Fitting a minibinder to the strands of a DUF3617 protein

A tyrosine on a β-strand, with an arginine two places along, marked the middle of the binding site on this target, a DUF3617 family protein from Alphaproteobacteria. The starting design was a minibinder of 94 residues. All structures and outcomes described here were computed, and no affinity was measured.

Target sequence: MRRVLKLVAMVSAGAAVGLPAAAQAPELAMLGTLDKGAWTARIRPDGPTVRLCVRSGQEFIQMRHRQLNCDRFVVDDRAGEVTVQYTCRGHGYGRTSIRREGNRLVQIRSQGTEDGKPFSIDAEARYAGSC

Starting binder sequence: MEQLKKLAELVYRLILLGIKLAGGEIEKAELHIKGNIAWLFFEFIYKGEKWAIFAGVVKDDTDDEEYNTYTIDIHVVTKDPVYPYEYEVLIKKQ

Predicted structure:
């Protein structure tokens, strides 16, 4: 009985205080490890090369819907790969996975809808110097 | 929040059921709720092809004293075309 009460009290106190949440890393921290500057994304298989100026690393999330400020939900936030789903009300949806292969190299997969048309992007982005 | 969650869970179950009844084989089914927005995502195989559904349930910012307004937006995605469906739902305030 005393051991059970201590375990319940410790669990309840932890849940009530909520302290561990304050020690967590920033959301999408992996994207922040990417080198800042100009990047080129080559869209497979024979698609165009897209140039992006990267400041936070989050610029890769919306390969479509480039100029729209959309609502986002972080689906998966691992050190090596993040997945973000976003909605641009009236303009469609996107779901983007970004896999880190180094501070200067990422693999991007993005799918969704843009103004009534589907898109599916498979791209490799590499750091290319200063913006 | 509670009313949005119940509506989103209903929409989730209805889409999932619709896919299964059509003969789709579910590969992924997700519901995520944050603030006044619910995000739904489904990935399934139908007649040998990969299909996706992107859906959202949003609590609209209105001034009605008796009803909350929700927008349900569903995009059924194949290669081309996209099949959009949009519904507006009014639910009496508690």

In the starting model, the binder's third and fourth strands met that tyrosine, Tyr93. Its first two strands covered target Phe73 and Arg95, and its fifth reached the target segment from Thr113 to Pro118. Each mutant was built from, and compared with, the best design up to that point, called the baseline.

The first mutation, Asp73Asn, replaced a fourth-strand aspartate that lay against target Tyr93 and hydrogen-bonded to it through both backbone and side chain. The mutant ranked worse and was discarded. It could not be placed reliably on the target, so the contacts offered no explanation.

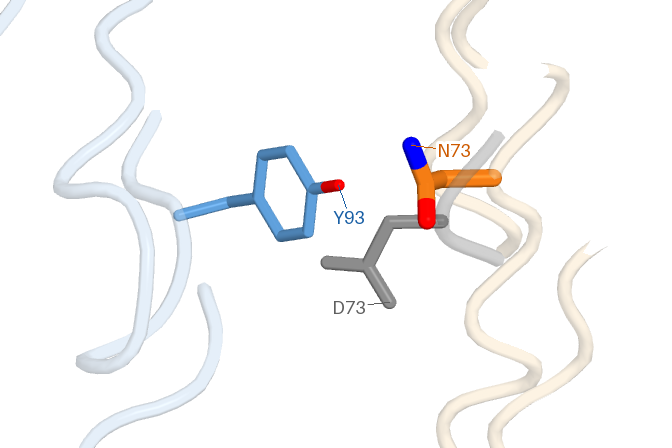
Asp73Asn beside target Tyr93, with the old side chain in gray, the new one in orange and the target in blue. Each close-up shows one of several predicted models, with close polar atoms joined by dashes; the discussion ignores those that don't recur across predictions.

Phe41Gln put an amide in place of a second-strand ring that rested on target Arg95 and Gln111. It was predicted to impair binding severely, and Phe41 stayed. No trustworthy model of the complex emerged. A phenyl ring offers a broad nonpolar face to arginine and glutamine side chains, which a flexible, polar replacement probably could not supply.

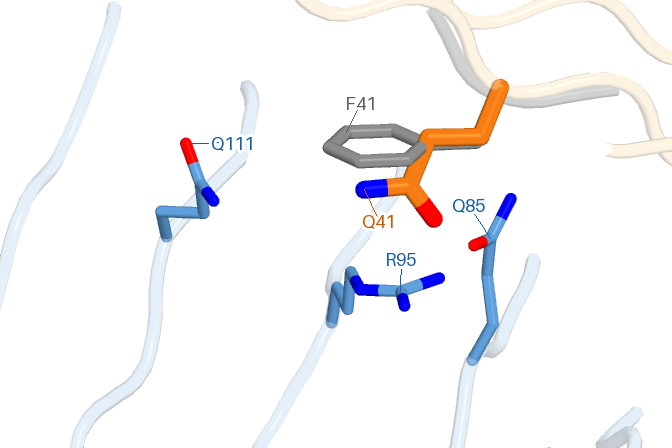
Phe41Gln laid onto the earlier design's pose, with target Gln85, Arg95 and Gln111.

Leu40Val altered the adjacent binder residue, which only grazed target Gln85. This mutant came out far behind in the prediction and was dropped. Its position on the target was uncertain. Because side chains alternate between the faces of a strand, Leu40 may have supported the binder's own core, where the shorter valine would fit differently.

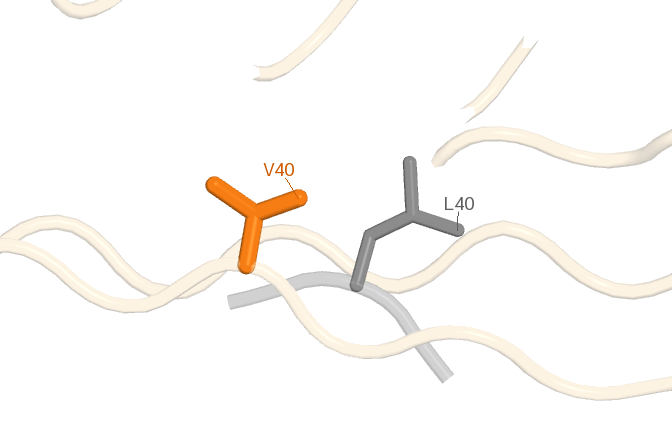
Leu40Val, with no target residue near enough to be drawn.

On the binder's fourth strand, His75Asn removed a ring that leaned on target Tyr93 and hydrogen-bonded to Thr113. The modelled interaction got weaker, so histidine was retained. Asparagine scarcely reached either partner, and the backbone hydrogen bond from binder Asp73 to target Tyr93 disappeared. The site seemed to need histidine's reach as well as its polarity.

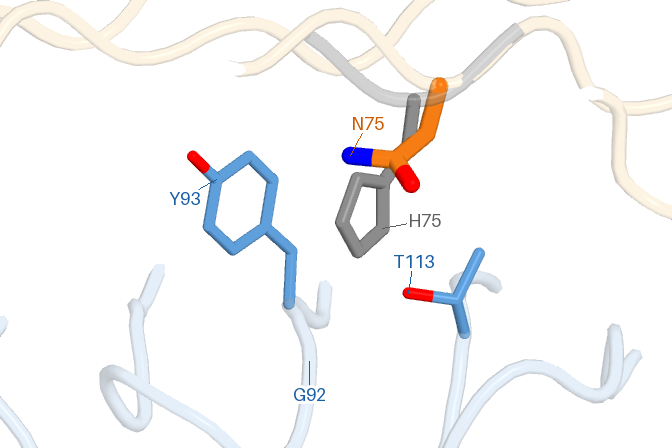
His75Asn with target Gly92, Tyr93 and Thr113.

Pro84Lys changed a fifth-strand residue that had no lasting contact with the target. The mutant ranked better and became the baseline. The lysine only brushed target Gly116, but the binder shifted and its Phe54 gained contact with target Gln85. Proline lacks a backbone NH and often distorts strands, so its removal may have mattered more than the added charge.

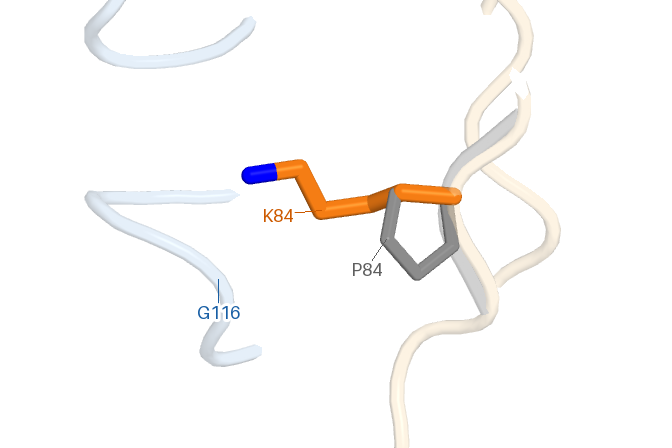
Pro84Lys near target Gly116, with the old binder laid onto the new pose.

The next mutant combined Ile37Asn and Tyr85Ile. Binder Ile37, on the second strand, had lain against target Asp71, while binder Tyr85, on the fifth, had no consistent target partner. The pair was predicted to be strongly deleterious, and neither was kept. Neither new residue held a steady contact, and binder His75 lost its hydrogen bond to target Thr113. Lost packing or a disturbed binder sheet could have been responsible, but the two mutations' effects could not be separated.

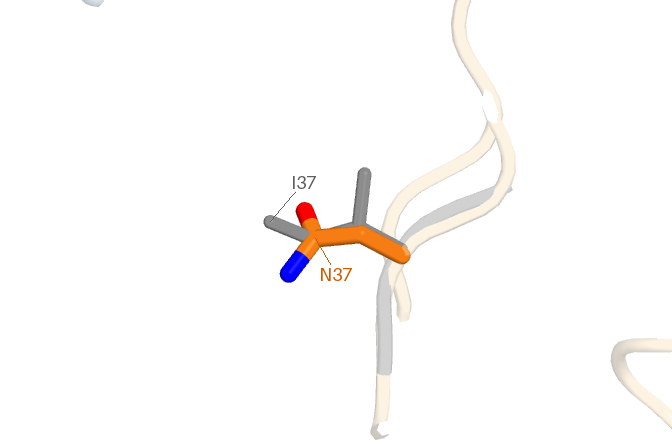
Ile37Asn, with the old binder laid onto the new pose and no target residue close enough to show.

Pro81Lys replaced a proline in a binder loop that did not steadily engage the target. It was predicted to improve binding and was carried forward with Lys84. The binder shifted again, leaving Lys81 in glancing contact with target Pro118. So light a touch explained little, although a freer loop may have helped the neighboring strands settle.

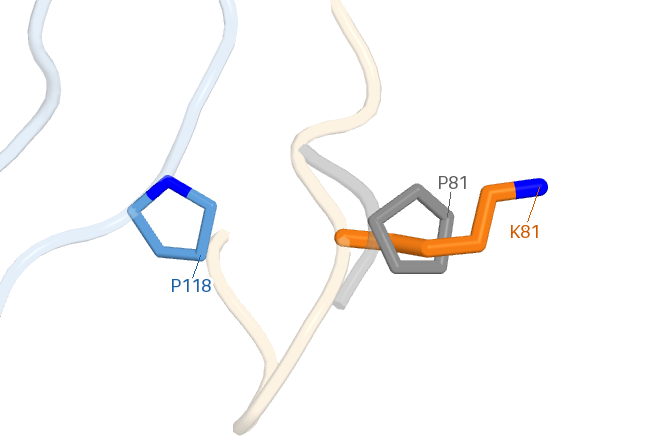
Pro81Lys beside target Pro118.

Phe54Trp enlarged a third-strand ring that sat among target Gln85, Tyr93, Gly94, Arg95, Gln111 and Gly112. The modelled interaction became much weaker, and the baseline stood. The prediction gave no dependable arrangement of the two chains. Glycines let a ring approach the target backbone closely, and a space that suited phenylalanine was probably too tight for an indole.

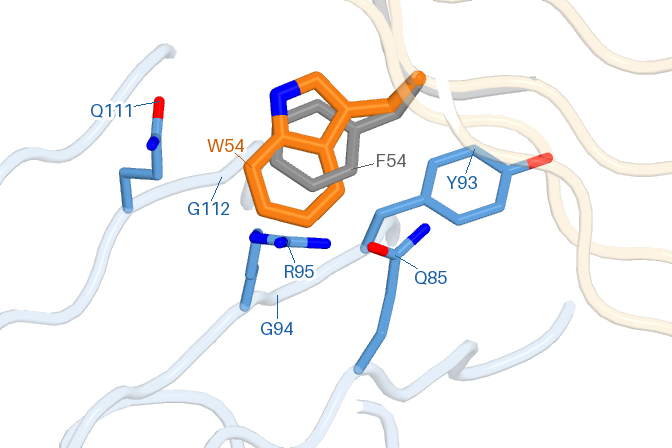
Phe54Trp laid onto the earlier design's pose, among target Gln85, Tyr93, Gly94, Arg95, Gln111 and Gly112.

Phe41His exchanged the binder ring lying on target Arg95 and Gln111 for an imidazole. This mutant ranked far worse and was rejected, with its placement unresolved. Histidine is aromatic, but smaller and more polar than phenylalanine. Taken with the glutamine result, this suggested that the position needed a sizable hydrophobic surface.

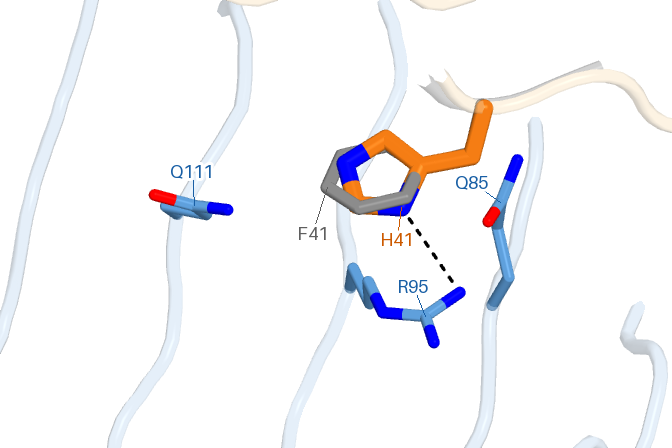
Phe41His with target Gln85, Arg95 and Gln111.

Val77Thr swapped a methyl for a hydroxyl in a fourth-strand side chain touching target Thr113 and Pro118. The mutation was predicted to be neutral and was not adopted. Threonine kept only the Thr113 contact, and binder Phe54 drew away from target Gln85, Gly94 and Arg95. Meanwhile, binder Leu40 and Glu88 gained backbone hydrogen bonds to target Gln85 and Leu5, respectively, and binder Glu86 met target Arg2. The gains and losses may have offset each other.

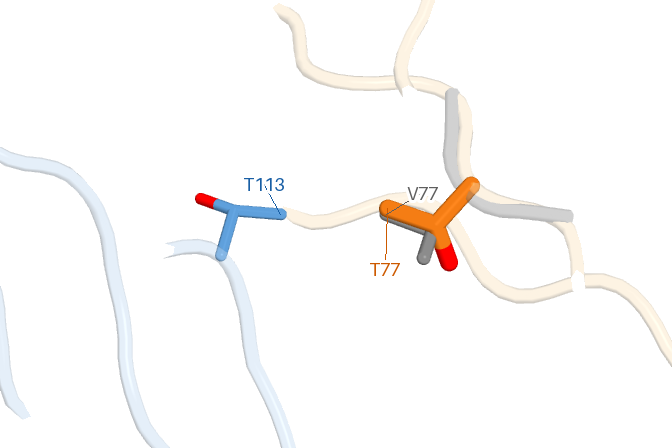
Val77Thr beside target Thr113, with the old binder laid onto the new pose.

Asp60Glu lengthened the third-strand side chain that formed a salt bridge with Arg89, in a target loop. The mutant came out ahead in the prediction and became the baseline. The bridge persisted, and binder Leu40 gained a backbone hydrogen bond to target Gln85. An extra methylene plausibly let the charges pair while the strands aligned more comfortably.

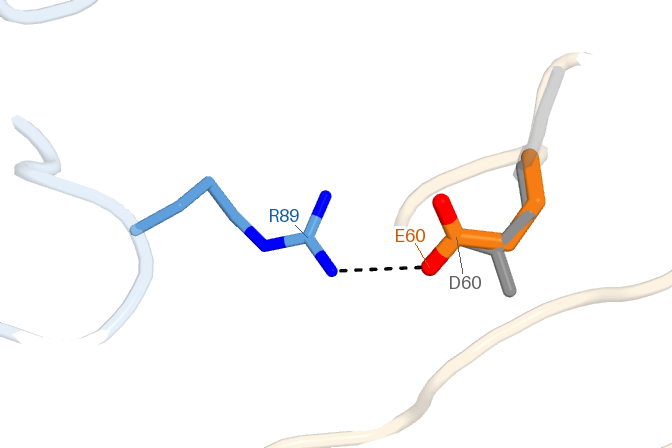
Asp60Glu and target Arg89, with the old binder laid onto the new pose.

Nearby, Val58Ile added a carbon to a binder residue resting against the same target arginine. The ranking hardly moved, and the baseline kept valine. Isoleucine also lay against Arg89 and found no new partner, so its extra bulk apparently added little.

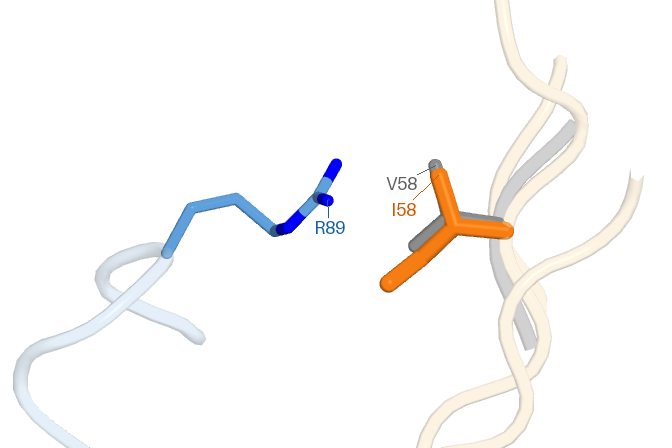
Val58Ile next to target Arg89.

Trp39Phe was then combined with Val58Ile. The binder's second-strand tryptophan had covered target Asp71, Arg72, Phe73 and Thr87, and the valine had touched target Arg89. The modelled interaction grew stronger, and both mutations entered the baseline. Phe39 kept those partners except Thr87, Ile58 stayed on Arg89, and binder His32 lost contact with target Val75. Since Val58Ile alone had been neutral, the gain probably came from Trp39Phe, perhaps in cooperation with it. The smaller ring may have fitted more easily despite touching less.

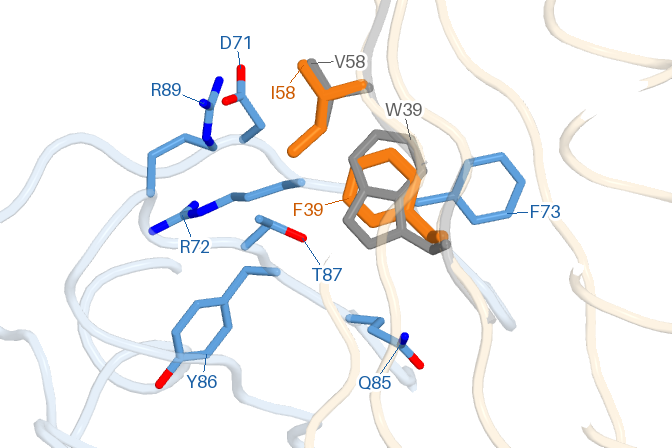
Trp39Phe and Val58Ile with target Asp71, Arg72, Phe73, Thr87 and Arg89 among the residues shown.

Val82Ala trimmed a fifth-strand side chain nestled against target Thr113, Gly116, Lys117 and Pro118. It was predicted to impair binding, so valine remained. Alanine lost Lys117 and only skimmed the others. Binder Phe39 picked up target Tyr86 and Thr87, but binder Phe54 and His75 lost their packing against target Gln85 and Thr113, respectively. A lone methyl group was probably too small to support this end of the interface.

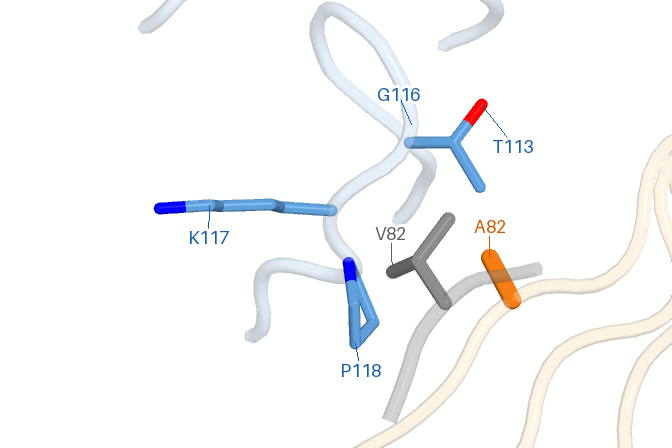
Val82Ala with target Thr113, Gly116, Lys117 and Pro118.

Asp80Asn removed the charge from a binder loop residue in faint contact with target Pro118. The mutant came out about level in the prediction and was not retained. Asparagine touched the proline just as lightly, and binder Phe39 gained contact with target Thr87. The charge at this peripheral position seemed to matter little.

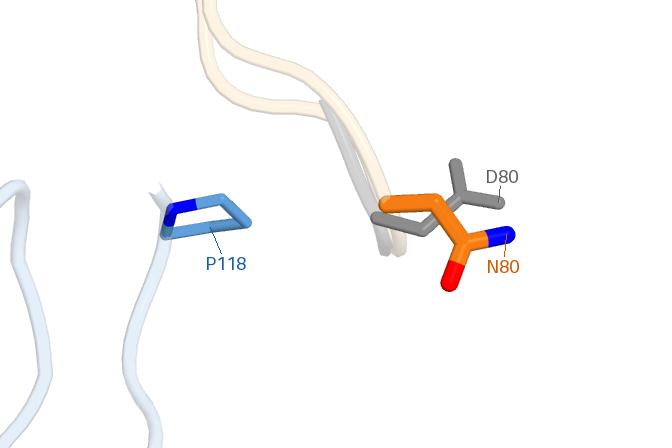
Asp80Asn near target Pro118.

Phe39Asp and His75Ser together replaced two binder rings, the first lying over target Asp71, Arg72 and Phe73, the second touching target Tyr93 and hydrogen-bonding to Thr113. The mutant ranked far worse and was set aside. Asp39 still touched Phe73 and hydrogen-bonded to target Thr87, while Ser75 hardly reached Tyr93 or Thr113. Binder His32, Ile37 and Phe41 gained contacts with target Val75, Phe73 and Gln85, respectively. These apparently did not repay the lost ring surfaces, and a carboxylate near target Asp71 may have added repulsion, but neither mutation could be blamed alone.

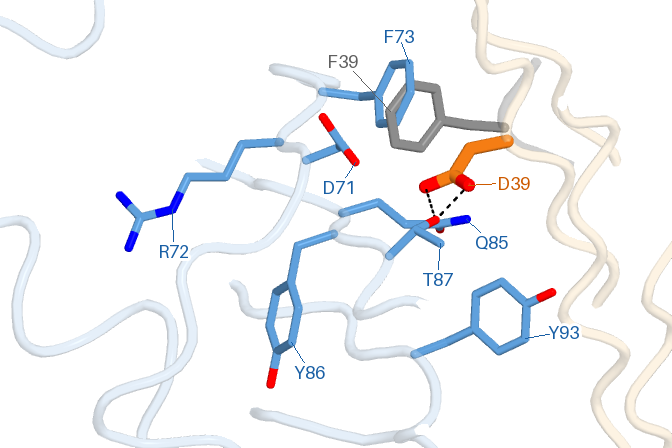
Phe39Asp among target residues including Asp71, Arg72, Phe73 and Thr87.

Asp73Thr returned to the binder aspartate that lay against target Tyr93 and hydrogen-bonded to it. The change was predicted to be neutral, and the baseline kept aspartate. Threonine preserved only the backbone hydrogen bond, suggesting that the charge and side-chain contacts were dispensable here. Charge loss alone was therefore a poor explanation for the asparagine result. Threonine's greater preference for strands might account for the difference, although the two were tested on different baselines.

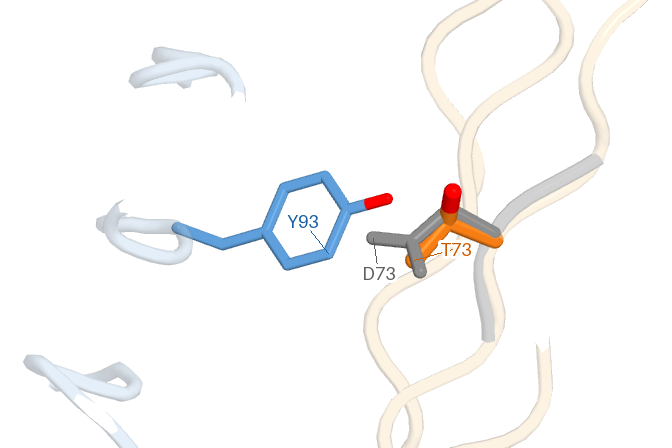
Asp73Thr beside target Tyr93.

Glu30Trp placed an indole on the binder's first strand, where glutamate had formed a salt bridge with target Arg95. The mutant fell behind in the prediction and was discarded. Tryptophan spread over target Phe73, Val75 and Gln85, and the positive charge of binder Lys28 no longer lay near Arg95. Both changes looked helpful, but the lost salt bridge probably outweighed them.

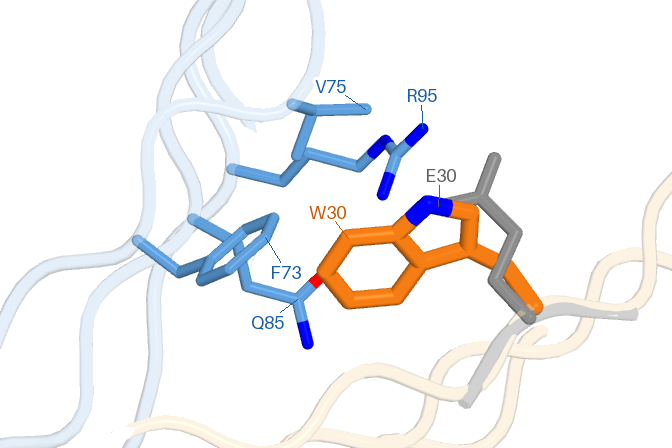
Glu30Trp with target Phe73, Val75, Gln85 and Arg95.

The best design overall was thus the Trp39Phe and Val58Ile mutant, which also carried Asp60Glu, Pro81Lys and Pro84Lys. It ranked far better than the starting design, and its interface was predicted with confidence.

Final binder sequence: MEQLKKLAELVYRLILLGIKLAGGEIEKAELHIKGNIAFLFFEFIYKGEKWAIFAGVIKEDTDDEEYNTYTIDIHVVTKDKVYKYEYEVLIKKQ

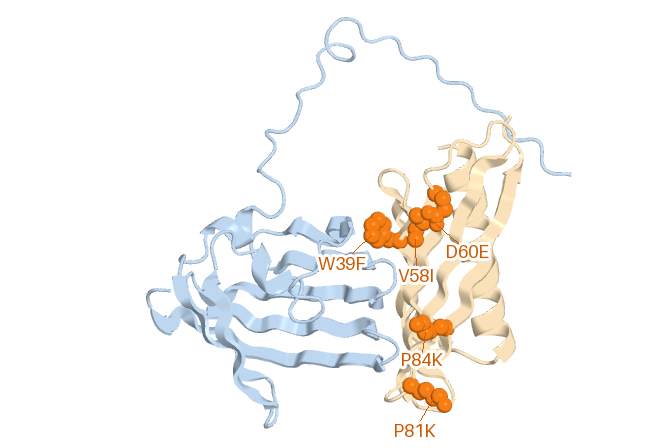
The whole final complex, with the target in pale blue, the binder in pale orange and the side chains that differ from the start as orange spheres.

For this target, the predictions favored a binder sheet carrying rings of closely matched size. Phenylalanine suited binder position 54 over the target's Tyr93 and neighboring glycines, position 41 against target Arg95 and Gln111, and position 39 against target Asp71 to Phe73. Binder His75 spanned target Tyr93 and Thr113, while Val82 supplied nonpolar bulk beside target Pro118. Glutamates at binder positions 30 and 60 paired with target Arg95 and Arg89, and backbone hydrogen bonds tied binder Gly56 and Asp73 to target Tyr93, and binder Leu40 to target Gln85.

The predictions also favored lysine over proline at binder positions 81 and 84, and tolerated valine or isoleucine at 58, threonine at 73 or 77, and asparagine at 80. They argued against tryptophan at 30 or 54, polar replacements at 41, asparagine at 73, and smaller side chains at 75 or 82. They also disfavored shortening Leu40, even though its side chain had little to do with the target.